# A minibinder against an EscE/YscE/SsaE family co-chaperone

Target, a type III secretion system needle protein co-chaperone from Paraburkholderia (possibly one domain of it): MDLEQQLGNLRLADEHIARGRRLIEHQLQTVHKLKLKGDDADSAITLLQEMRVSLEAMMEHRAVIEETIAMIRIGKR

Starting binder, 93 residues: DKERYQRILRRVVRLLIKLHEFEELGDEVDEEAVEKIEEEIAEVAEEVEELLDAKEMKEELLEAAEKGDVRELYKVLLEIIERVQEEMEKEAN

Folding the sequences together gives this model.
Amino acid sequence: MDLEQQLGNLRLADEHIARGRRLIEHQLQTVHKLKLKGDDADSAITLLQEMRVSLEAMMEHRAVIEETIAMIRIGKR
Amino acid sequence: DKERYQRILRRVVRLLIKLHEFEELGDEVDEEAVEKIEEEIAEVAEEVEELLDAKEMKEELLEAAEKGDVRELYKVLLEIIERVQEEMEKEAN
Repeated sequence: MDLEQQLGNLRLADEHIARGRRLIEHQLQTVHKLKLKGDDADSAITLLQEMRVSLEAMMEHRAVIEETIAMIRIGKR
Repeated sequence: DKERYQRILRRVVRLLIKLHEFEELGDEVDEEAVEKIEEEIAEVAEEVEELLDAKEMKEELLEAAEKGDVRELYKVLLEIIERVQEEMEKEAN
């Protein structure tokens, strides 16, 4: 896999992470609104936790892409 | 429809997590696990069309799954989450 392709993959990973962060921020506001209304927020909190796990996975994927780029630049790939 | 919206959000987020696990395993993912994920994607795609009246999102999701395009799958699944969050806000009077 060449360097230009991996740089494109890194850009896509950054876009996914940025979108994931915005979705998490939105879900956090949903949880806050439910608590202010006195509604049950347990289901929304569980979803928020799962969304954070998904974001961590996206960041792990990004780290692998960065590692691959570094190896290409020093000639090991 | 709040319950249906919440259920589809959980299914989509769990799909994102499972897709990451598949990327880590690469060729070591067994065939049965792949079939189960493909079935879940198909079920989510049907529910997306029915619940959101979003035929284009269904088609994008199924097309990405058929091609094995994990990057496109992530993109479409994130769009589904965003759209469902928007619909839930409209129904929260």

The site was a helical surface of the target. The binder's helix 1 lay along the target's Leu47, Glu50, Met51, Val53, Ser54, Ala57 and Glu60, while its helix 4 met the target's His16, Arg19, Leu23, His26, Met58 and His61. Every structure and outcome here was computed by a model, and none was tested experimentally.

## The target's His26 and Glu50

The first design, p.Glu89Gln on the binder's helix 4, was disfavored by the calculation relative to the start. Glu89 had hydrogen-bonded to the target's His26. The glutamine version could not be placed reliably, so its contacts were unknown, although the swap did remove a negative charge beside that histidine.

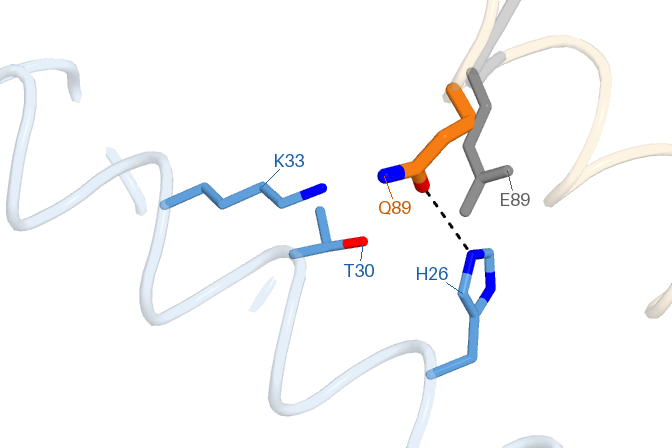
The binder's p.Glu89Gln near target His26, Thr30 and Lys33, with the old side chain gray, the new one orange and target residues blue. The close-ups each come from a single predicted structure, whose polar contacts are dashed; a bond that most other predictions lack is treated as absent in the text.

On helix 1, p.Arg14Lys left predicted binding about the same and was not kept. Arg14 had formed a salt bridge with the target's Glu50, whereas lysine hardly reached it. That close pairing seemed dispensable, at least while the positive charge remained.

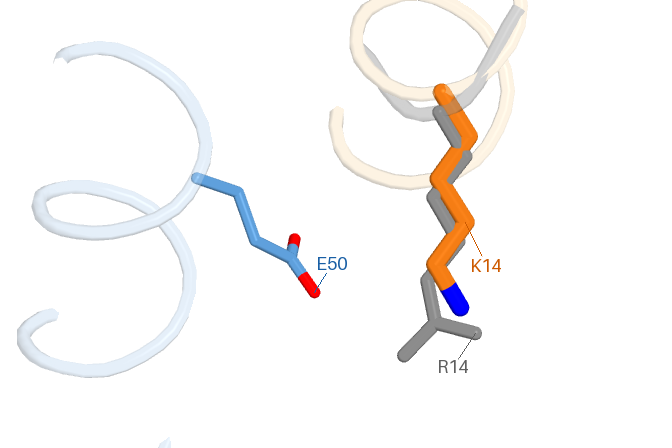
The binder's p.Arg14Lys beside target Glu50.

The design with p.Arg10Gln, also on helix 1, was expected to be a stronger binder and became the running best. Arginine had only grazed the target's Leu47 and Glu50, and glutamine grazed these and Thr46. Nearby, the binder's Arg14 and Ile17 gained packing against Glu50, while its His20 lost a hydrogen bond to the backbone of target Ala57. The benefit may have come from neighbors settling differently.

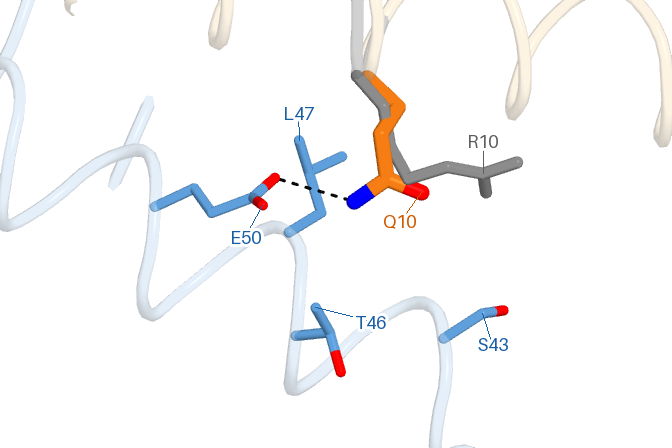
The binder's p.Arg10Gln with target Ser43, Thr46, Leu47 and Glu50.

Next, p.Glu89Thr was predicted to destabilize the complex and was dropped. Threonine kept the hydrogen bond to the target's His26 but lacked the charge and the packing that glutamate had there in the running best. The binder's Arg71 also left target His61 for a hydrogen bond to Asn9. A hydrogen bond alone appeared insufficient at position 89.

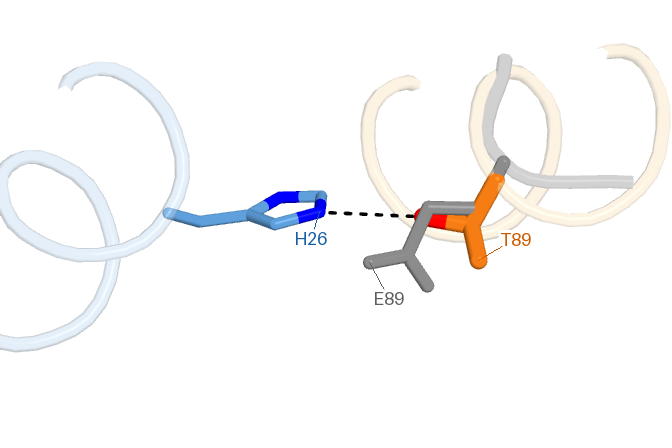
The binder's p.Glu89Thr beside target His26.

## Contacts of helices 4 and 1

The calculation strongly disfavored p.Leu78Ile, which was discarded. Leu78, on helix 4, had nestled among the target's His16, Arg19, Leu23 and Met58, and the isoleucine design yielded no trustworthy binding geometry. Isoleucine is the same size but branches closer to the backbone, so shape probably mattered in this pocket.

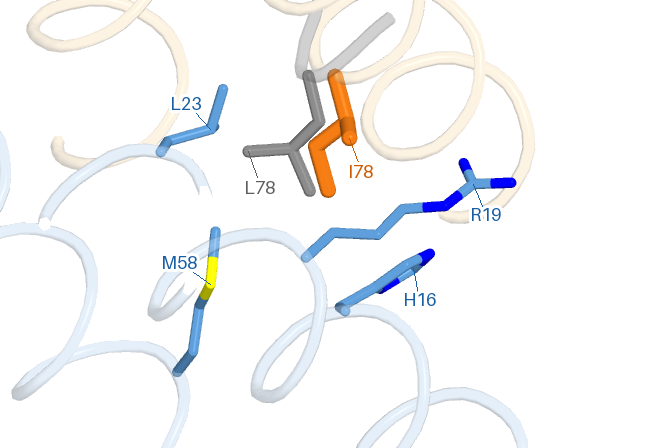
The binder's p.Leu78Ile among target His16, Arg19, Leu23 and Met58.

With p.Glu89Asp, the calculation favored the new design, and it took over as the running best. Aspartate hydrogen-bonded to and packed against the target's His26 just as glutamate had, so the contacts did not explain the gain. Both acids had outperformed the neutral residues tried, suggesting that negative charge suited this histidine, which can carry a proton.

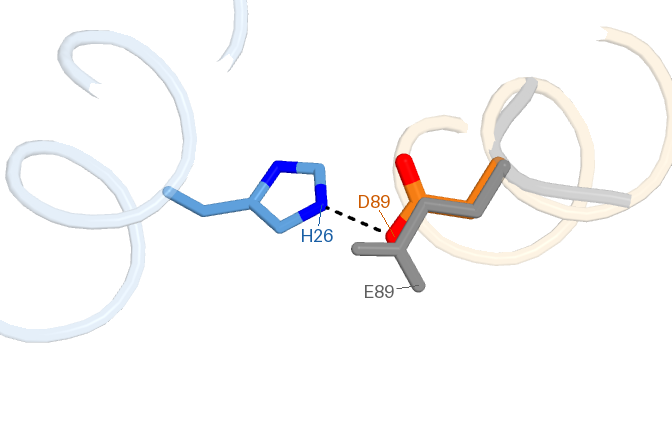
The binder's p.Glu89Asp beside target His26.

The p.Arg14Gln design was expected to be a much weaker binder and was set aside. Arginine's salt bridge and packing with the target's Glu50 gave way to a hydrogen bond, and the binder's Ile17 lost its packing on Glu50 too. Since lysine had been tolerated, losing the positive charge was a plausible cause in this background.

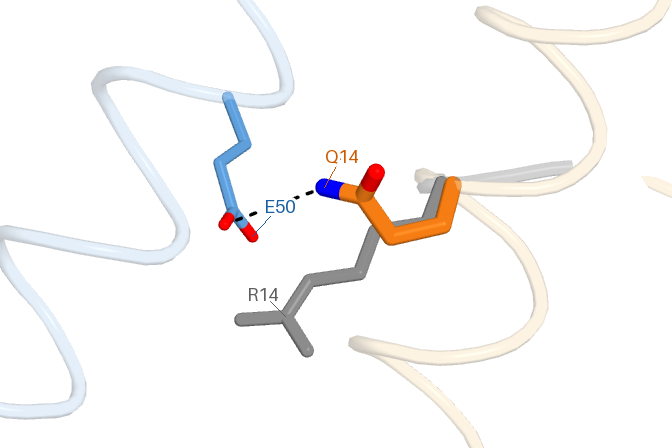
The binder's p.Arg14Gln beside target Glu50.

## Around the target's His16 and Leu23

Together, p.Arg71Lys and p.Leu78Ala on helix 4 were predicted to destabilize the complex greatly, and neither was kept. Arg71 had packed against the target's Leu12 and His61 and hydrogen-bonded to the latter, while Leu78 had filled its pocket. No dependable pose emerged for the pair. Alanine would be expected to leave a cavity, but the two effects could not be separated.

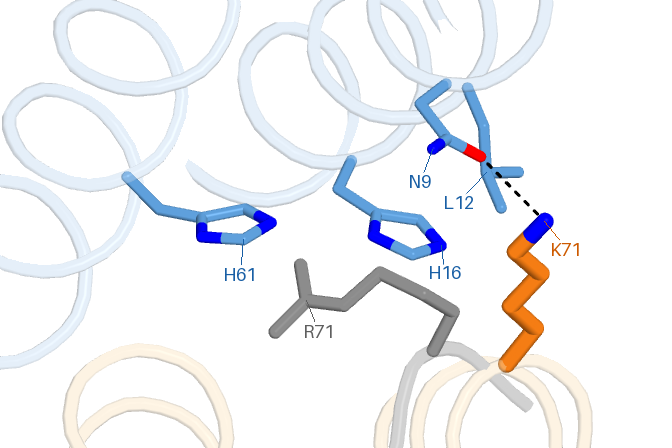
The binder's p.Arg71Lys with target Asn9, Leu12, His16 and His61.

Pairing p.Arg14Gln with p.Lys75Thr was strongly favored by the calculation, and both swaps entered the running best. Gln14 again traded the salt bridge and packing for a hydrogen bond to the target's Glu50. On helix 4, Lys75 had merely brushed the target's His16, whereas threonine hydrogen-bonded to it. The binder's Arg71 also gained packing on His16, and its His20 lost packing on target Glu60.

Because p.Arg14Gln alone had fared badly on the same parent, the reversal was attributable to Thr75, whose short hydroxyl-bearing side chain apparently suited the histidine. Thr75 was not tried alongside Arg14.

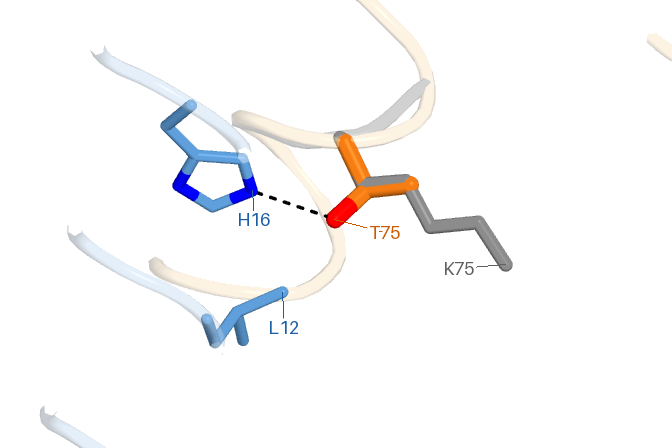
The binder's p.Lys75Thr with target Leu12 and His16.

A design combining p.His20Asn on helix 1 with p.Arg71Asn was expected to bind more weakly and was not retained. Asn20 still rested on the target's Ala57 but lost histidine's hydrogen bond to Glu60. Asn71 kept contact with target Leu12 and made hydrogen bonds to Asn9 and, through backbone, to His16, but gave up His61 and the packing on His16. The binder's Leu78 also lost target Met58. Either shorter side chain might have been responsible.

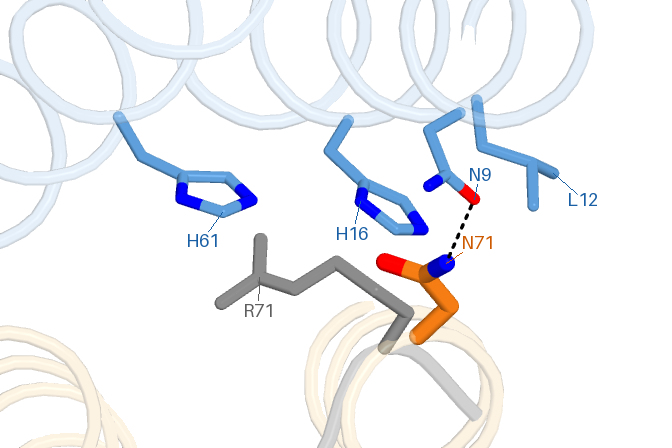
The binder's p.Arg71Asn with target Asn9, Leu12, His16 and His61.

The helix 4 pair p.Tyr74His and p.Gln85Leu was heavily disfavored by the calculation and left behind. His74 kept tyrosine's contact with the target's His16 but not with Met58. Gln85 had packed on target Leu23 and His26 and hydrogen-bonded to the Leu23 backbone and to His26. Leucine, with no polar group, kept only the His26 packing.

Elsewhere, the binder's Arg71 came off His16, its Leu78 came off Leu23, and its Glu79 formed a salt bridge with target Arg19. This suggested a shift of helix 4, though neither swap could be singled out.

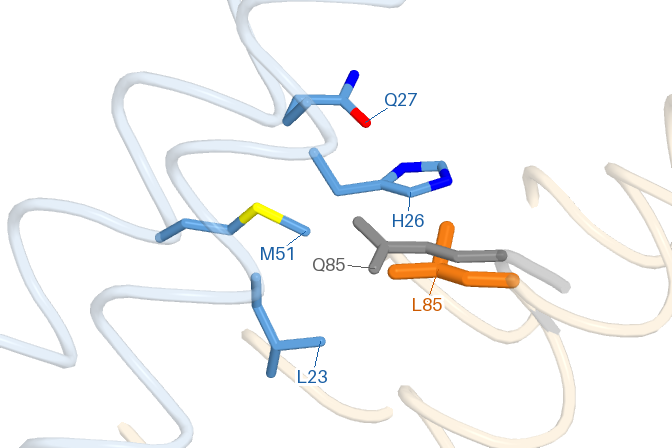
The binder's p.Gln85Leu with target Leu23, His26, Gln27 and Met51.

## Across the binding face

On helix 1, p.Glu24Ile was predicted to destabilize the complex substantially and was rejected. Glu24 had sat close to the like-charged target Glu60, and isoleucine removed that pairing but scarcely touched target Val64. The binder's Glu23 gained a hydrogen bond to target His61, while its Arg71 picked up Asn9 and lost His16. These changes did not clearly explain so large a loss, though a poorly buried hydrophobic group may have contributed.

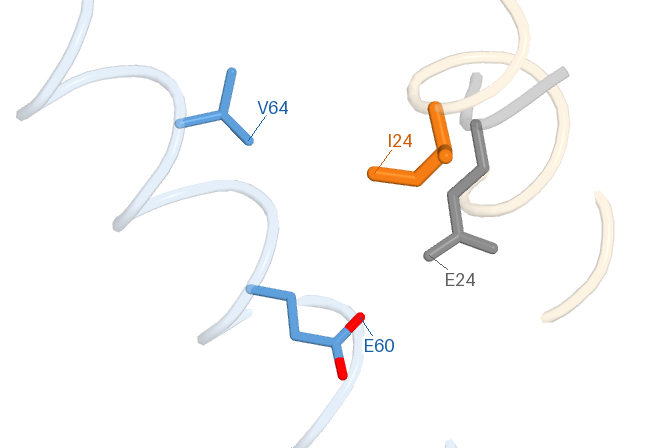
The binder's p.Glu24Ile with target Glu60 and Val64.

A far weaker binder was expected from p.Glu82Leu on helix 4, so the running best stood. Glu82 had formed a salt bridge with the target's Arg19 and packed on Leu23, whereas leucine lay against Arg19 and Arg22 with no charge to offer them. The binder's Glu79 took up a bridge to Arg19, but its Arg71 lost target Leu12 and His16, and its Leu78 lost Leu23. An acid at position 82 probably helped hold the helix in place.

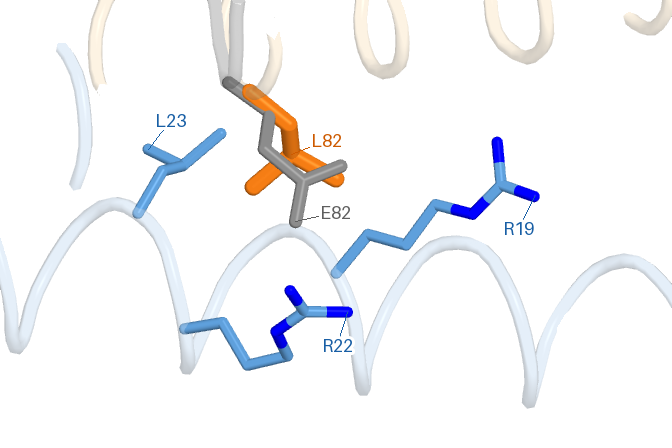
The binder's p.Glu82Leu with target Arg19, Arg22 and Leu23.

At the start of helix 1, p.Lys2Tyr made essentially no difference to the calculation and was not carried forward. Lysine had skimmed the target's Leu34, and tyrosine only skimmed Thr30 and Leu34, consistent with a peripheral position.

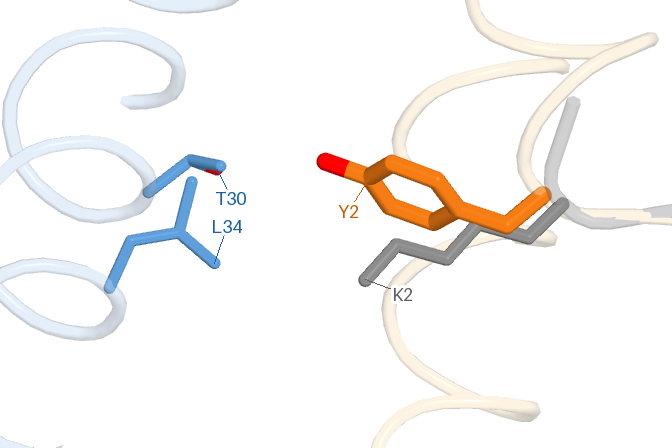
The binder's p.Lys2Tyr near target Thr30 and Leu34.

Combining p.Glu23Asn on helix 1 with p.Tyr74Gly was predicted to destabilize the complex severely, and both were dropped. Asn23 packed on the target's His61, which glutamate had barely reached. Glycine lost tyrosine's packing on target His16 and Met58, retaining only a faint touch on His16.

The binder's His20 gained target Met58 but lost its hydrogen bond to Glu60, and its Arg71 exchanged packing on His16 and His61 for a hydrogen bond to Asn9. Replacing a large ring with helix-weakening glycine was a plausible cause, but was not tested alone.

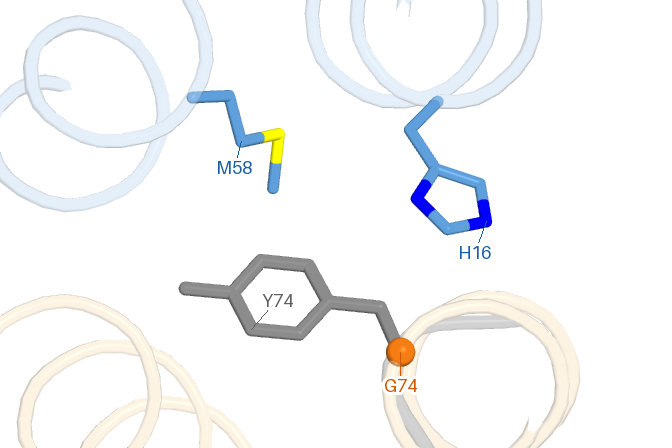
The binder's p.Tyr74Gly with target His16 and Met58.

The calculation disfavored p.Val13Leu on helix 1, and valine stayed. It had packed against the target's Leu47, Glu50 and Met51, whereas leucine missed Leu47. Again the binder's Arg71 lost target His16, its Leu78 lost Leu23, and its Glu79 paired with Arg19. The larger side chain may have nudged the whole binder.

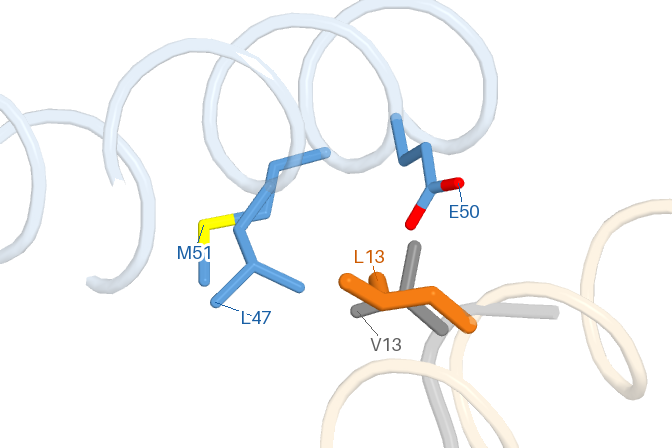
The binder's p.Val13Leu with target Leu47, Glu50 and Met51.

## The resulting complex

The best design overall carried p.Arg10Gln, p.Arg14Gln, p.Lys75Thr and p.Glu89Asp. It was expected to be a much stronger binder than the start, and its interface was modelled with confidence.

Final binder: DKERYQRILQRVVQLLIKLHEFEELGDEVDEEAVEKIEEEIAEVAEEVEELLDAKEMKEELLEAAEKGDVRELYTVLLEIIERVQEEMDKEAN

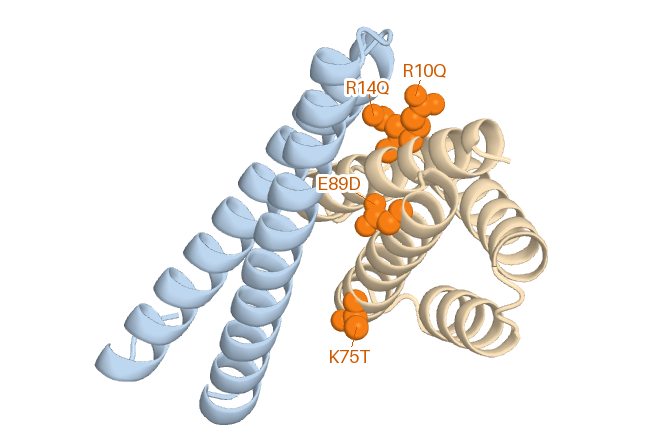
The whole final complex, with the target pale blue, the binder pale orange and side chains that differ from the start as orange spheres.

## What this target wants

On the binder's helix 4, the predictions favored leucine at 78 in the target's His16, Arg19, Leu23 and Met58 pocket, with Ile81 alongside. They also favored polar partners around it: threonine at 75 for target His16, glutamate at 82 for Arg19, and an acid at 89, preferably aspartate, for His26. The binder's long Arg71, aromatic Tyr74 and hydrogen-bonding Gln85 appeared worth keeping, though each was changed only in paired swaps.

On helix 1, the modelled interface rested on Leu9, compact Val13 and Ile17 against the target's Leu47 to Ser54 stretch, with His20 reaching target Ala57 and Glu60. Glutamine was favored over arginine at binder position 10, but at 14 it appeared in a favored design only together with Thr75.

The predictions argued against isoleucine at binder position 78, leucine at 13, neutral residues at 89, and hydrophobic replacements for Glu82 or Glu24, even though Glu24 faced a like charge.